A single glutamate on a helix of the target draws much of this binder's attention: two arginines pair with it, and two greasy side chains lie against it. The target is the N-terminal domain of a NifU-type protein, a family that helps assemble iron-sulfur clusters, from an unclassified Rokubacteria candidate species.

Target sequence: MMREPDGVGEGEYPECMDLARVYLRVRRGRVVEARFQSYGCGPTIATSSAGTELITGAPLEELVELSSARVERAVGGLPEDRAHAAEVVSAAIRAAARDALGRMGRT

The binder is a 64-residue miniprotein with an edge strand and a long second helix that both face the target.

Starting design: PKFYMEVDMSKNSKEVVEEMEENFEEMKKQVEESGDEDDYEELEILYYYFKKIIEIIRRRRQNQ

That glutamate is the target's E53. The starting binder reaches it with R60, R61, I57 and M9, while its strand (residues 3 to 8) pairs with the target strand running through F36, S38 and G40. Every structure and every binding outcome below, however plausible, is computed, not measured.

Each step mutates the incumbent, the best design so far. A mutation predicted to bind better becomes the new incumbent; otherwise the incumbent stays.

### Step 1: positions 5 and 9

Say whether M to I at position 5 together with M to K at position 9 raises predicted binding. In the incumbent, M5 sits mid-strand, packing on the target's F36 and I45 and sharing a backbone-backbone H-bond with S38. M9, in the loop after the strand, packs on the target's F36, T52 and E53, and its backbone bonds to A34.

It doesn't; the pair is predicted to lower it, and the incumbent stays. The model settles on no reliable arrangement for the double mutant, so there are no new contacts to read. Lysine's charge may suit the patch beside F36 poorly, but the two mutations cannot be separated here.

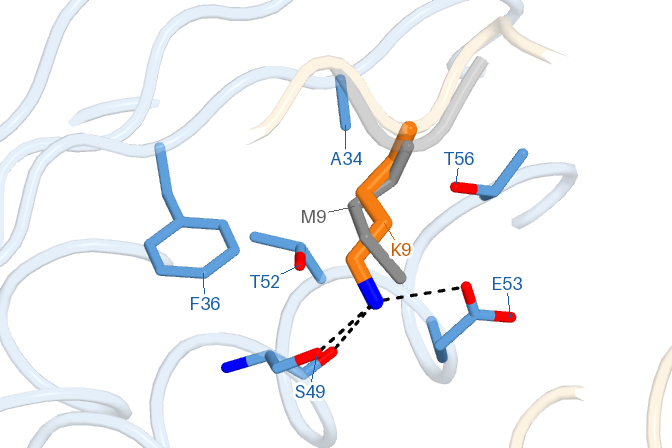
M to K at position 9, with the old side chain in gray, the new one in orange and the target's A34, F36, S49, T52, E53 and T56 in blue. Dashes in these pictures mark polar contacts in a single prediction; some don't hold up in repeat predictions, and the text doesn't count them.

### Step 2: position 42

Could I trouble you to assess whether E to D at position 42 makes this, by prediction, a better or a worse binder? The binder's E42 is on the second helix. Its side chain H-bonds to the backbone of the target's G42 and forms a salt bridge with the target's R82.

A worse binder, by prediction, so E42 stays. The pose is again too uncertain to show what D42 does. The charge is unchanged but the side chain is shorter, so aspartate may not reach both partners.

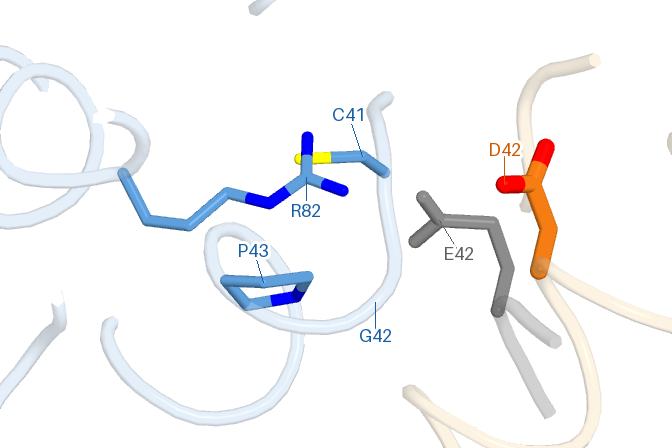
E to D at position 42, with the target's C41, G42, P43 and R82.

### Step 3: position 61

May I ask you to tell me whether the R to Y variant at position 61 is predicted to bind the target less or more avidly than the incumbent? R61 lies near the end of the second helix, where its one listed contact is a salt bridge with the target's E53.

Less avidly, the model expects, and R61 is kept. The variant's pose is not dependable, so its contacts stay unknown. Tyrosine carries no positive charge, and the likely cost is that salt bridge.

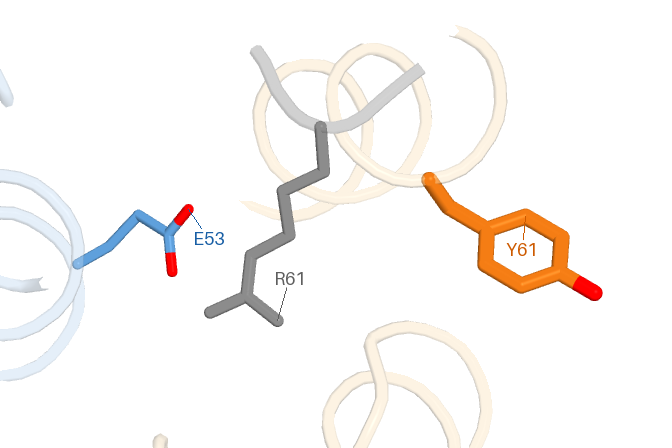
R to Y at position 61, with the target's E53.

### Step 4: position 7

Could you please describe how the variant with V to P at position 7 is predicted to fare against the incumbent? V7 is in the binder's strand, sharing a backbone-backbone H-bond with the target's F36 and packing on the same residue.

It is predicted to fare far worse, and the incumbent stands. No trustworthy pose emerges. Proline lacks the backbone N-H that strands commonly use in pairing, so the mutation probably disrupts the strand where it meets F36.

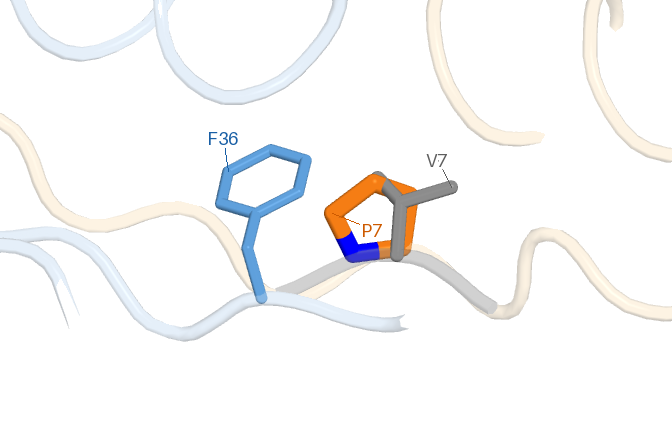
V to P at position 7, with the target's F36.

### Step 5: position 56

How does I to F at position 56 alter the way the binder is predicted to recognise the target? I56 is on the second helix and does little in the incumbent, only grazing the target's A74.

Predicted recognition improves, and the F56 design becomes the incumbent. F56 now packs on the target's E53 and A74. Elsewhere, the binder's S10 gains a side-chain H-bond to the backbone of A34, and its E42 packs on C41 and G42. The likely reason is simple: a nonpolar side chain that was nearly idle now covers more of the target.

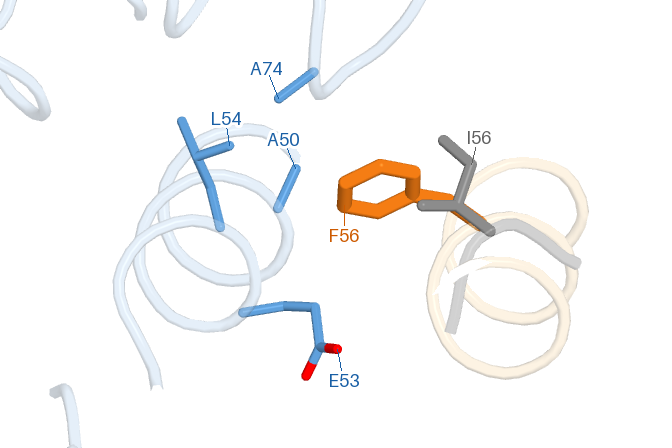
I to F at position 56, with the target's A50, E53, L54 and A74.

### Step 6: position 9

If we mutate M to H at position 9, do we lose predicted affinity? M9 still packs on the target's F36, T52 and E53, with its backbone bonded to A34.

No, we are predicted to gain it, and H9 is carried forward. The backbone bond and the packing survive, and H9 adds contact with the target's S49, with side-chain H-bonds to S49, to its backbone and to E53. Two contacts vanish elsewhere: the binder's F3 leaves I45, and its E6 loses a salt bridge with R35. Histidine is both aromatic and polar, which plausibly suits a spot between F36 and the polar pair S49 and E53.

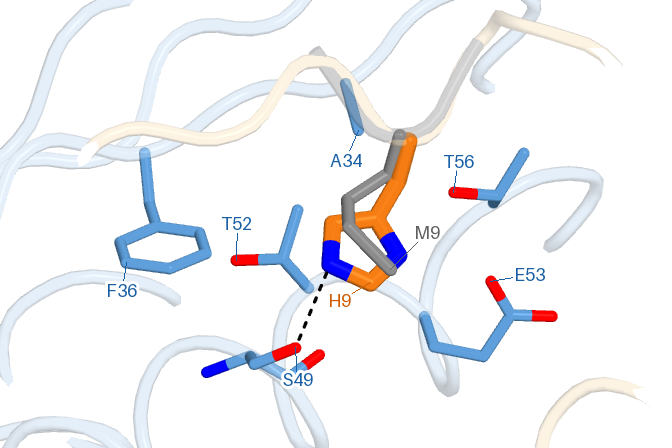
M to H at position 9, with the target's A34, F36, S49, T52, E53 and T56.

### Step 7: positions 50 and 60

Say whether F to M at position 50 with R to K at position 60 raises predicted binding. Both residues are on the second helix. F50 has no steady contact with the target. R60 forms a salt bridge with the target's E53, packs on E53 and L54, and H-bonds to the backbone of E53, L54 and T56.

It does, by prediction, and both mutations enter the incumbent. M50 still touches nothing steadily. K60 keeps the salt bridge and the packing but drops the H-bond to L54's backbone. Nearby, the binder's L46 gains A46 and its K52 loses packing on G76. These contacts don't account for the gain, and neither mutation can claim it alone. What they do show is that lysine's positive charge still serves E53.

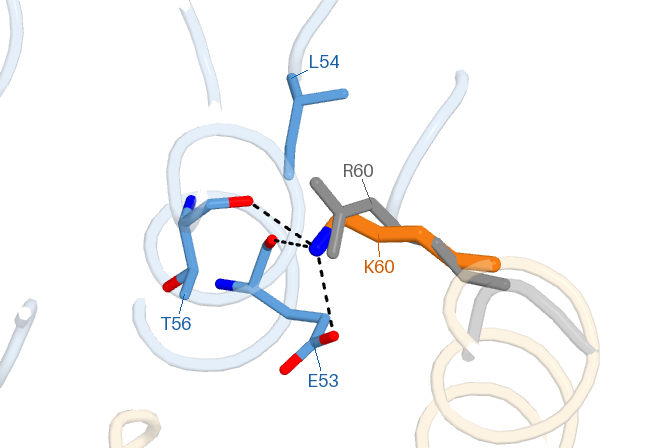
R to K at position 60, with the target's E53, L54 and T56.

### Step 8: position 53

Could I trouble you to assess whether I to V at position 53 makes, by prediction, a better or a worse binder? I53, midway along the second helix, packs on the target's A46 and S49.

A better binder, the model predicts, and V53 joins the incumbent. V53 packs on A46, S49 and A50. The binder's Y49 shifts as well, gaining P43 but losing V75 and an H-bond to G77's backbone, while L46 lets go of A46. A slightly smaller nonpolar side chain may simply fit better against these small target residues.

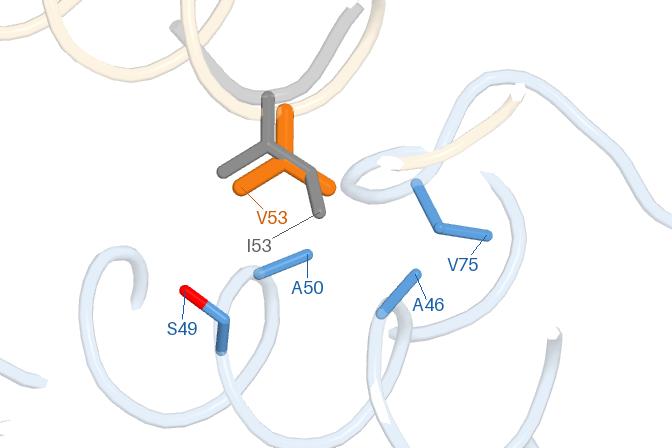
I to V at position 53, with the target's A46, S49, A50 and V75.

### Step 9: positions 9 and 20

May I ask you to tell me whether the variant with H to Q at position 9 and M to S at position 20 is predicted to bind less or more avidly than the incumbent? H9 has the contacts won in step 6, with F36, S49, T52, E53 and A34. M20, on the first helix, only brushes the target's S49.

Far less avidly, by prediction, so both mutations are dropped. Q9 packs on F36 alone, and its backbone now pairs with F36 instead of A34. S20 touches nothing steadily. The binder's K2 loses its bonds to C16, M17 and D18, though F56 picks up A50. Losing so many polar contacts at once probably explains the predicted fall, but which mutation sets it off is unresolved.

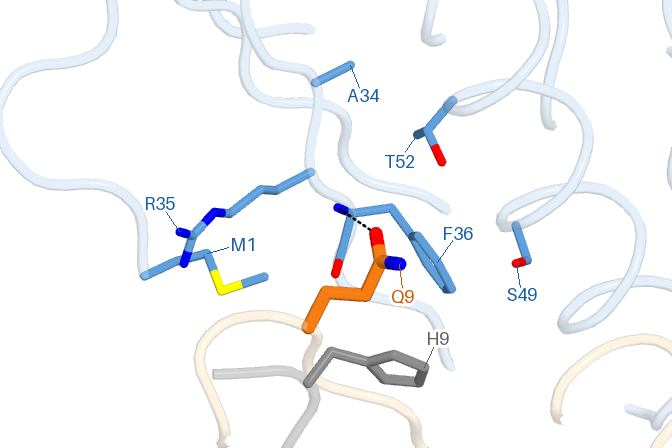
H to Q at position 9, with the old binder laid onto the new pose and the target's M1, A34, R35, F36, S49 and T52.

### Step 10: position 10

Could you please describe how the variant with S to G at position 10 is predicted to fare against the incumbent? S10, in the loop after the strand, packs on the target's E33 and H-bonds through its side chain to the backbone of A34.

It is predicted to fare about equally, and the incumbent keeps S10. Glycine has no side chain to make that bond, and G10 only skims E33 and A34. Meanwhile the binder's E6 regains packing and a salt bridge with the target's R35, which may offset the loss, even though D8 now sits near the like-charged E33.

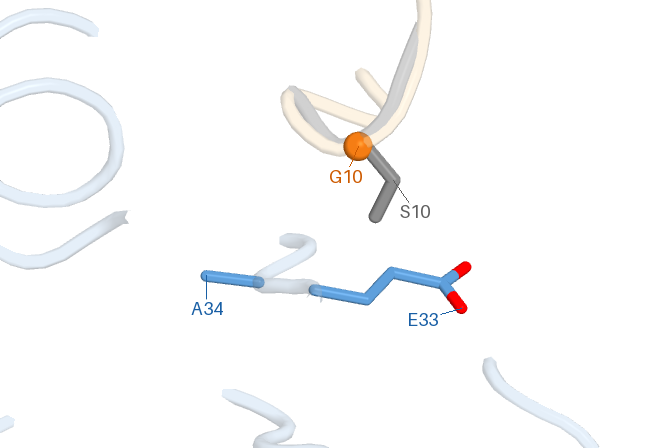
S to G at position 10, with the target's E33 and A34.

### Step 11: position 37

How does E to P at position 37 alter the way the binder is predicted to recognise the target? E37 lies at the start of the second helix and has no steady contact with the target.

Predicted recognition is essentially unchanged, and the incumbent stays. P37 makes no steady contact either. A residue this far from the target probably has little direct say in binding.

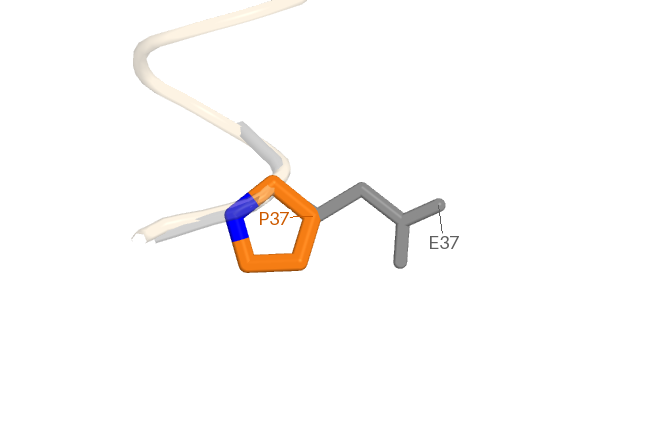
E to P at position 37, where no target residue is close enough to be drawn.

### Step 12: position 5

If we mutate M to L at position 5, do we lose predicted affinity? M5 packs on the target's F36 and I45, and its backbone bonds to S38.

Yes, affinity is expected to fall, and M5 remains. Yet L5 makes the very same contacts, and the binder even gains two: F3 on I45, and Y49 to G77's backbone. The contacts do not explain this result.

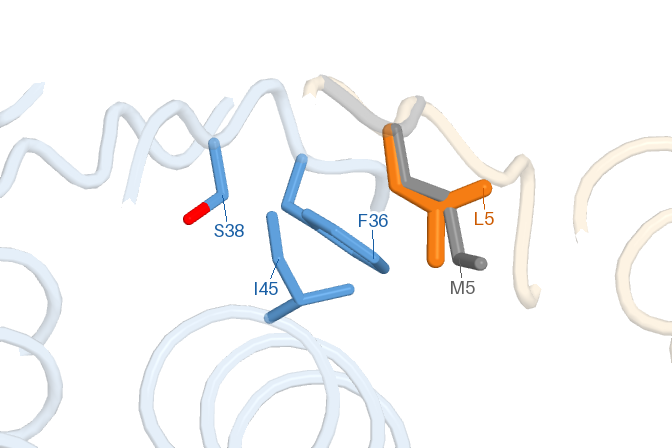
M to L at position 5, with the target's F36, S38 and I45.

### Step 13: position 53

Say whether V to L at position 53 raises predicted binding. V53 packs on the target's A46, S49 and A50.

It doesn't; it is predicted to lower binding, and V53 stays. L53 keeps S49 and A50 but loses A46. The binder's Y49 returns to V75 and G77's backbone and gives up P43. The bulkier leucine probably fits less well among these small residues.

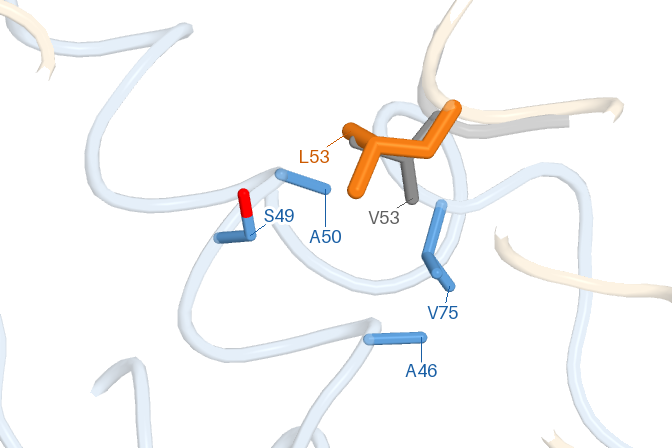
V to L at position 53, with the target's A46, S49, A50 and V75.

### Step 14: position 42

Could I trouble you to assess whether E to D at position 42, now tried on the improved incumbent, makes, by prediction, a better or a worse binder? E42 here packs on the target's C41 and G42, H-bonds to G42's backbone and pairs with R82.

A worse binder, again by prediction, and E42 is retained. This time the pose is readable: D42 hardly meets G42 or R82, and the binder's K2 loses its bond to M17's backbone. The shorter acid seems to fall short.

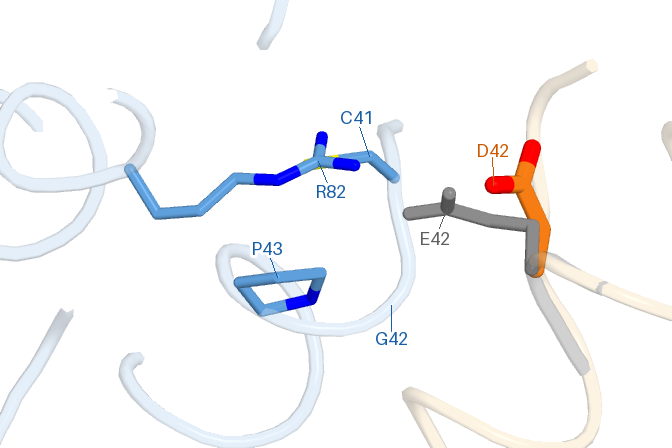
E to D at position 42 in the later incumbent, with the target's C41, G42, P43 and R82.

### Step 15: position 9

May I ask you to tell me whether the H to M variant at position 9 is predicted to bind less or more avidly than the incumbent? This restores the original residue. H9 packs on F36, S49, T52 and E53, and its side chain bonds to S49 and E53.

Less avidly, the model predicts, so H9 stays. M9 keeps the backbone bond to A34 and the packing on F36, T52 and E53, but every side-chain H-bond goes, as does S49. Contacts regained by F3 and Y49 do not seem to make up for it. Methionine's lack of polarity is the likely shortfall.

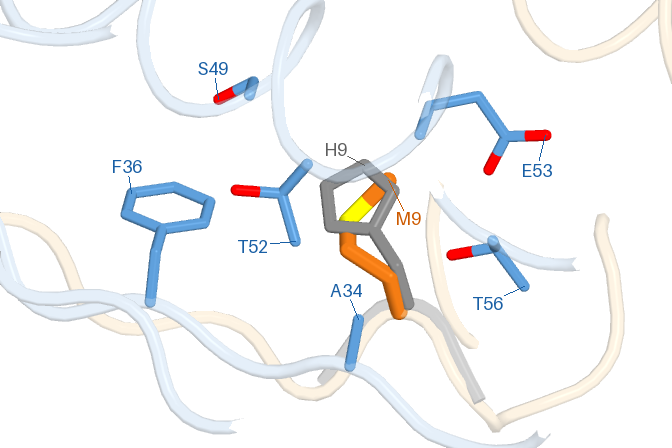
H to M at position 9, with the target's A34, F36, S49, T52, E53 and T56.

### Step 16: positions 4 and 53

Could you please describe how the variant with Y to F at position 4 and V to I at position 53 is predicted to fare against the incumbent? Y4, in the strand, H-bonds to the target's Q37 and packs on Q37, S38 and Y39. V53 packs on A46, S49 and A50.

It is predicted to fare worse, and neither mutation is kept. F4 has no hydroxyl, so the bond to Q37 disappears, along with the packing on S38. I53 loses A50. Either change could plausibly contribute, and this step cannot divide the blame.

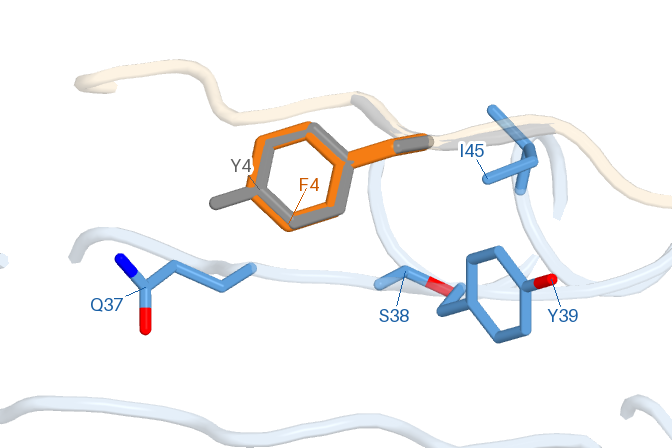
Y to F at position 4, with the target's Q37, S38, Y39 and I45.

### Step 17: position 61

How does R to Y at position 61 alter the way the improved incumbent is predicted to recognise the target? R61 still forms its salt bridge with E53.

Predicted recognition worsens, and R61 stays. Y61 does find E53, with an H-bond and some packing, but the salt bridge is gone, and the neighbouring K60 no longer packs on L54. A neutral partner probably serves this glutamate less well than a charged one.

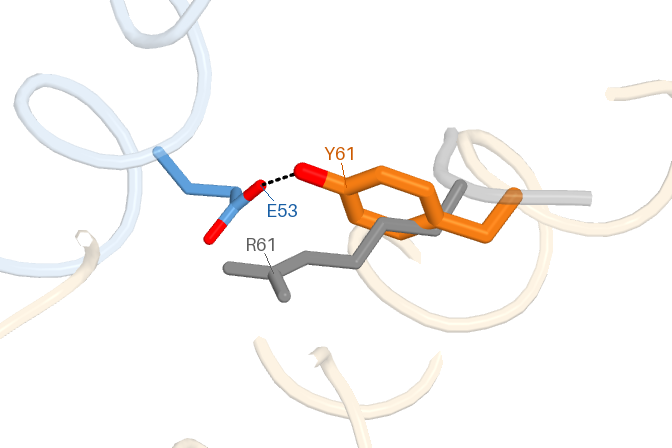
R to Y at position 61 in the later incumbent, with the target's E53.

### Step 18: position 56

If we mutate F to L at position 56, do we lose predicted affinity? F56 packs on the target's E53, L54 and A74.

No, affinity is predicted to hold about level, and the incumbent keeps F56. L56 swaps L54 for A50 while holding E53 and A74. Nonpolar cover seems to matter here more than an aromatic ring.

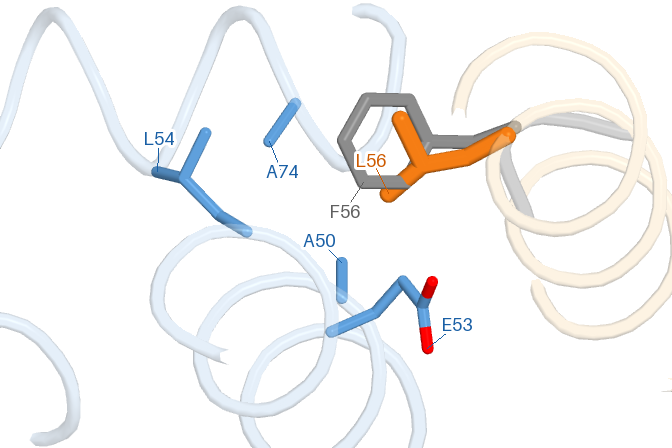
F to L at position 56, with the target's A50, E53, L54 and A74.

### The design that stands

The best design is the incumbent from step 8, carrying H9, M50, V53, F56 and K60. It is predicted to bind far better than the start.

Final design: PKFYMEVDHSKNSKEVVEEMEENFEEMKKQVEESGDEDDYEELEILYYYMKKVIEFIRRKRQNQ

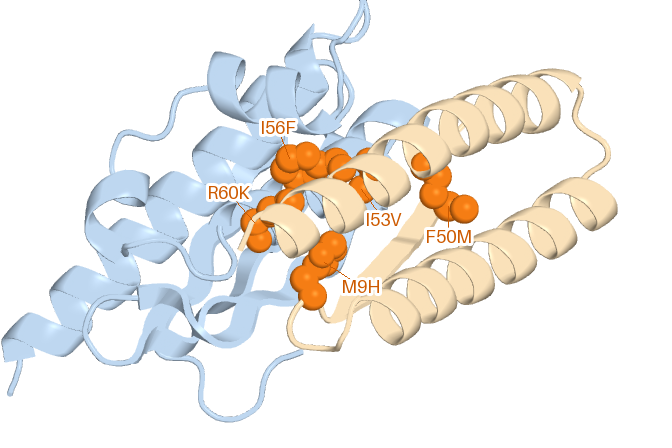
The whole final complex, with the target in pale blue, the binder in pale orange and the side chains that differ from the start as orange spheres.

### What this target wants

The predictions favor a binder strand that pairs cleanly with the target's 34 to 40 stretch. Proline at position 7 is the thing to avoid there. Methionine is favored at position 5, for reasons the contacts leave open, and tyrosine at position 4 looks worth keeping for its bond to Q37, though its loss was only tested alongside another mutation.

At position 9, they favor a side chain that packs on F36 and also bonds to S49 and E53. Histidine does both; methionine manages only the packing. Lysine and glutamine are also predicted to fare poorly, but each arrived with a second mutation.

Along the second helix, position 42 wants an acid long enough to reach G42 and R82, so glutamate rather than aspartate. Position 53 wants a modest nonpolar side chain against A46, S49 and A50, with valine preferred to leucine or isoleucine. Position 56 wants nonpolar cover over E53 and A74, from phenylalanine or leucine. Around E53, positive charge is favored: arginine at position 61, and at position 60 a lysine that keeps the salt bridge, though its own share in the predicted gain is unknown. Positions 10 and 37 appear tolerant of the single changes tried.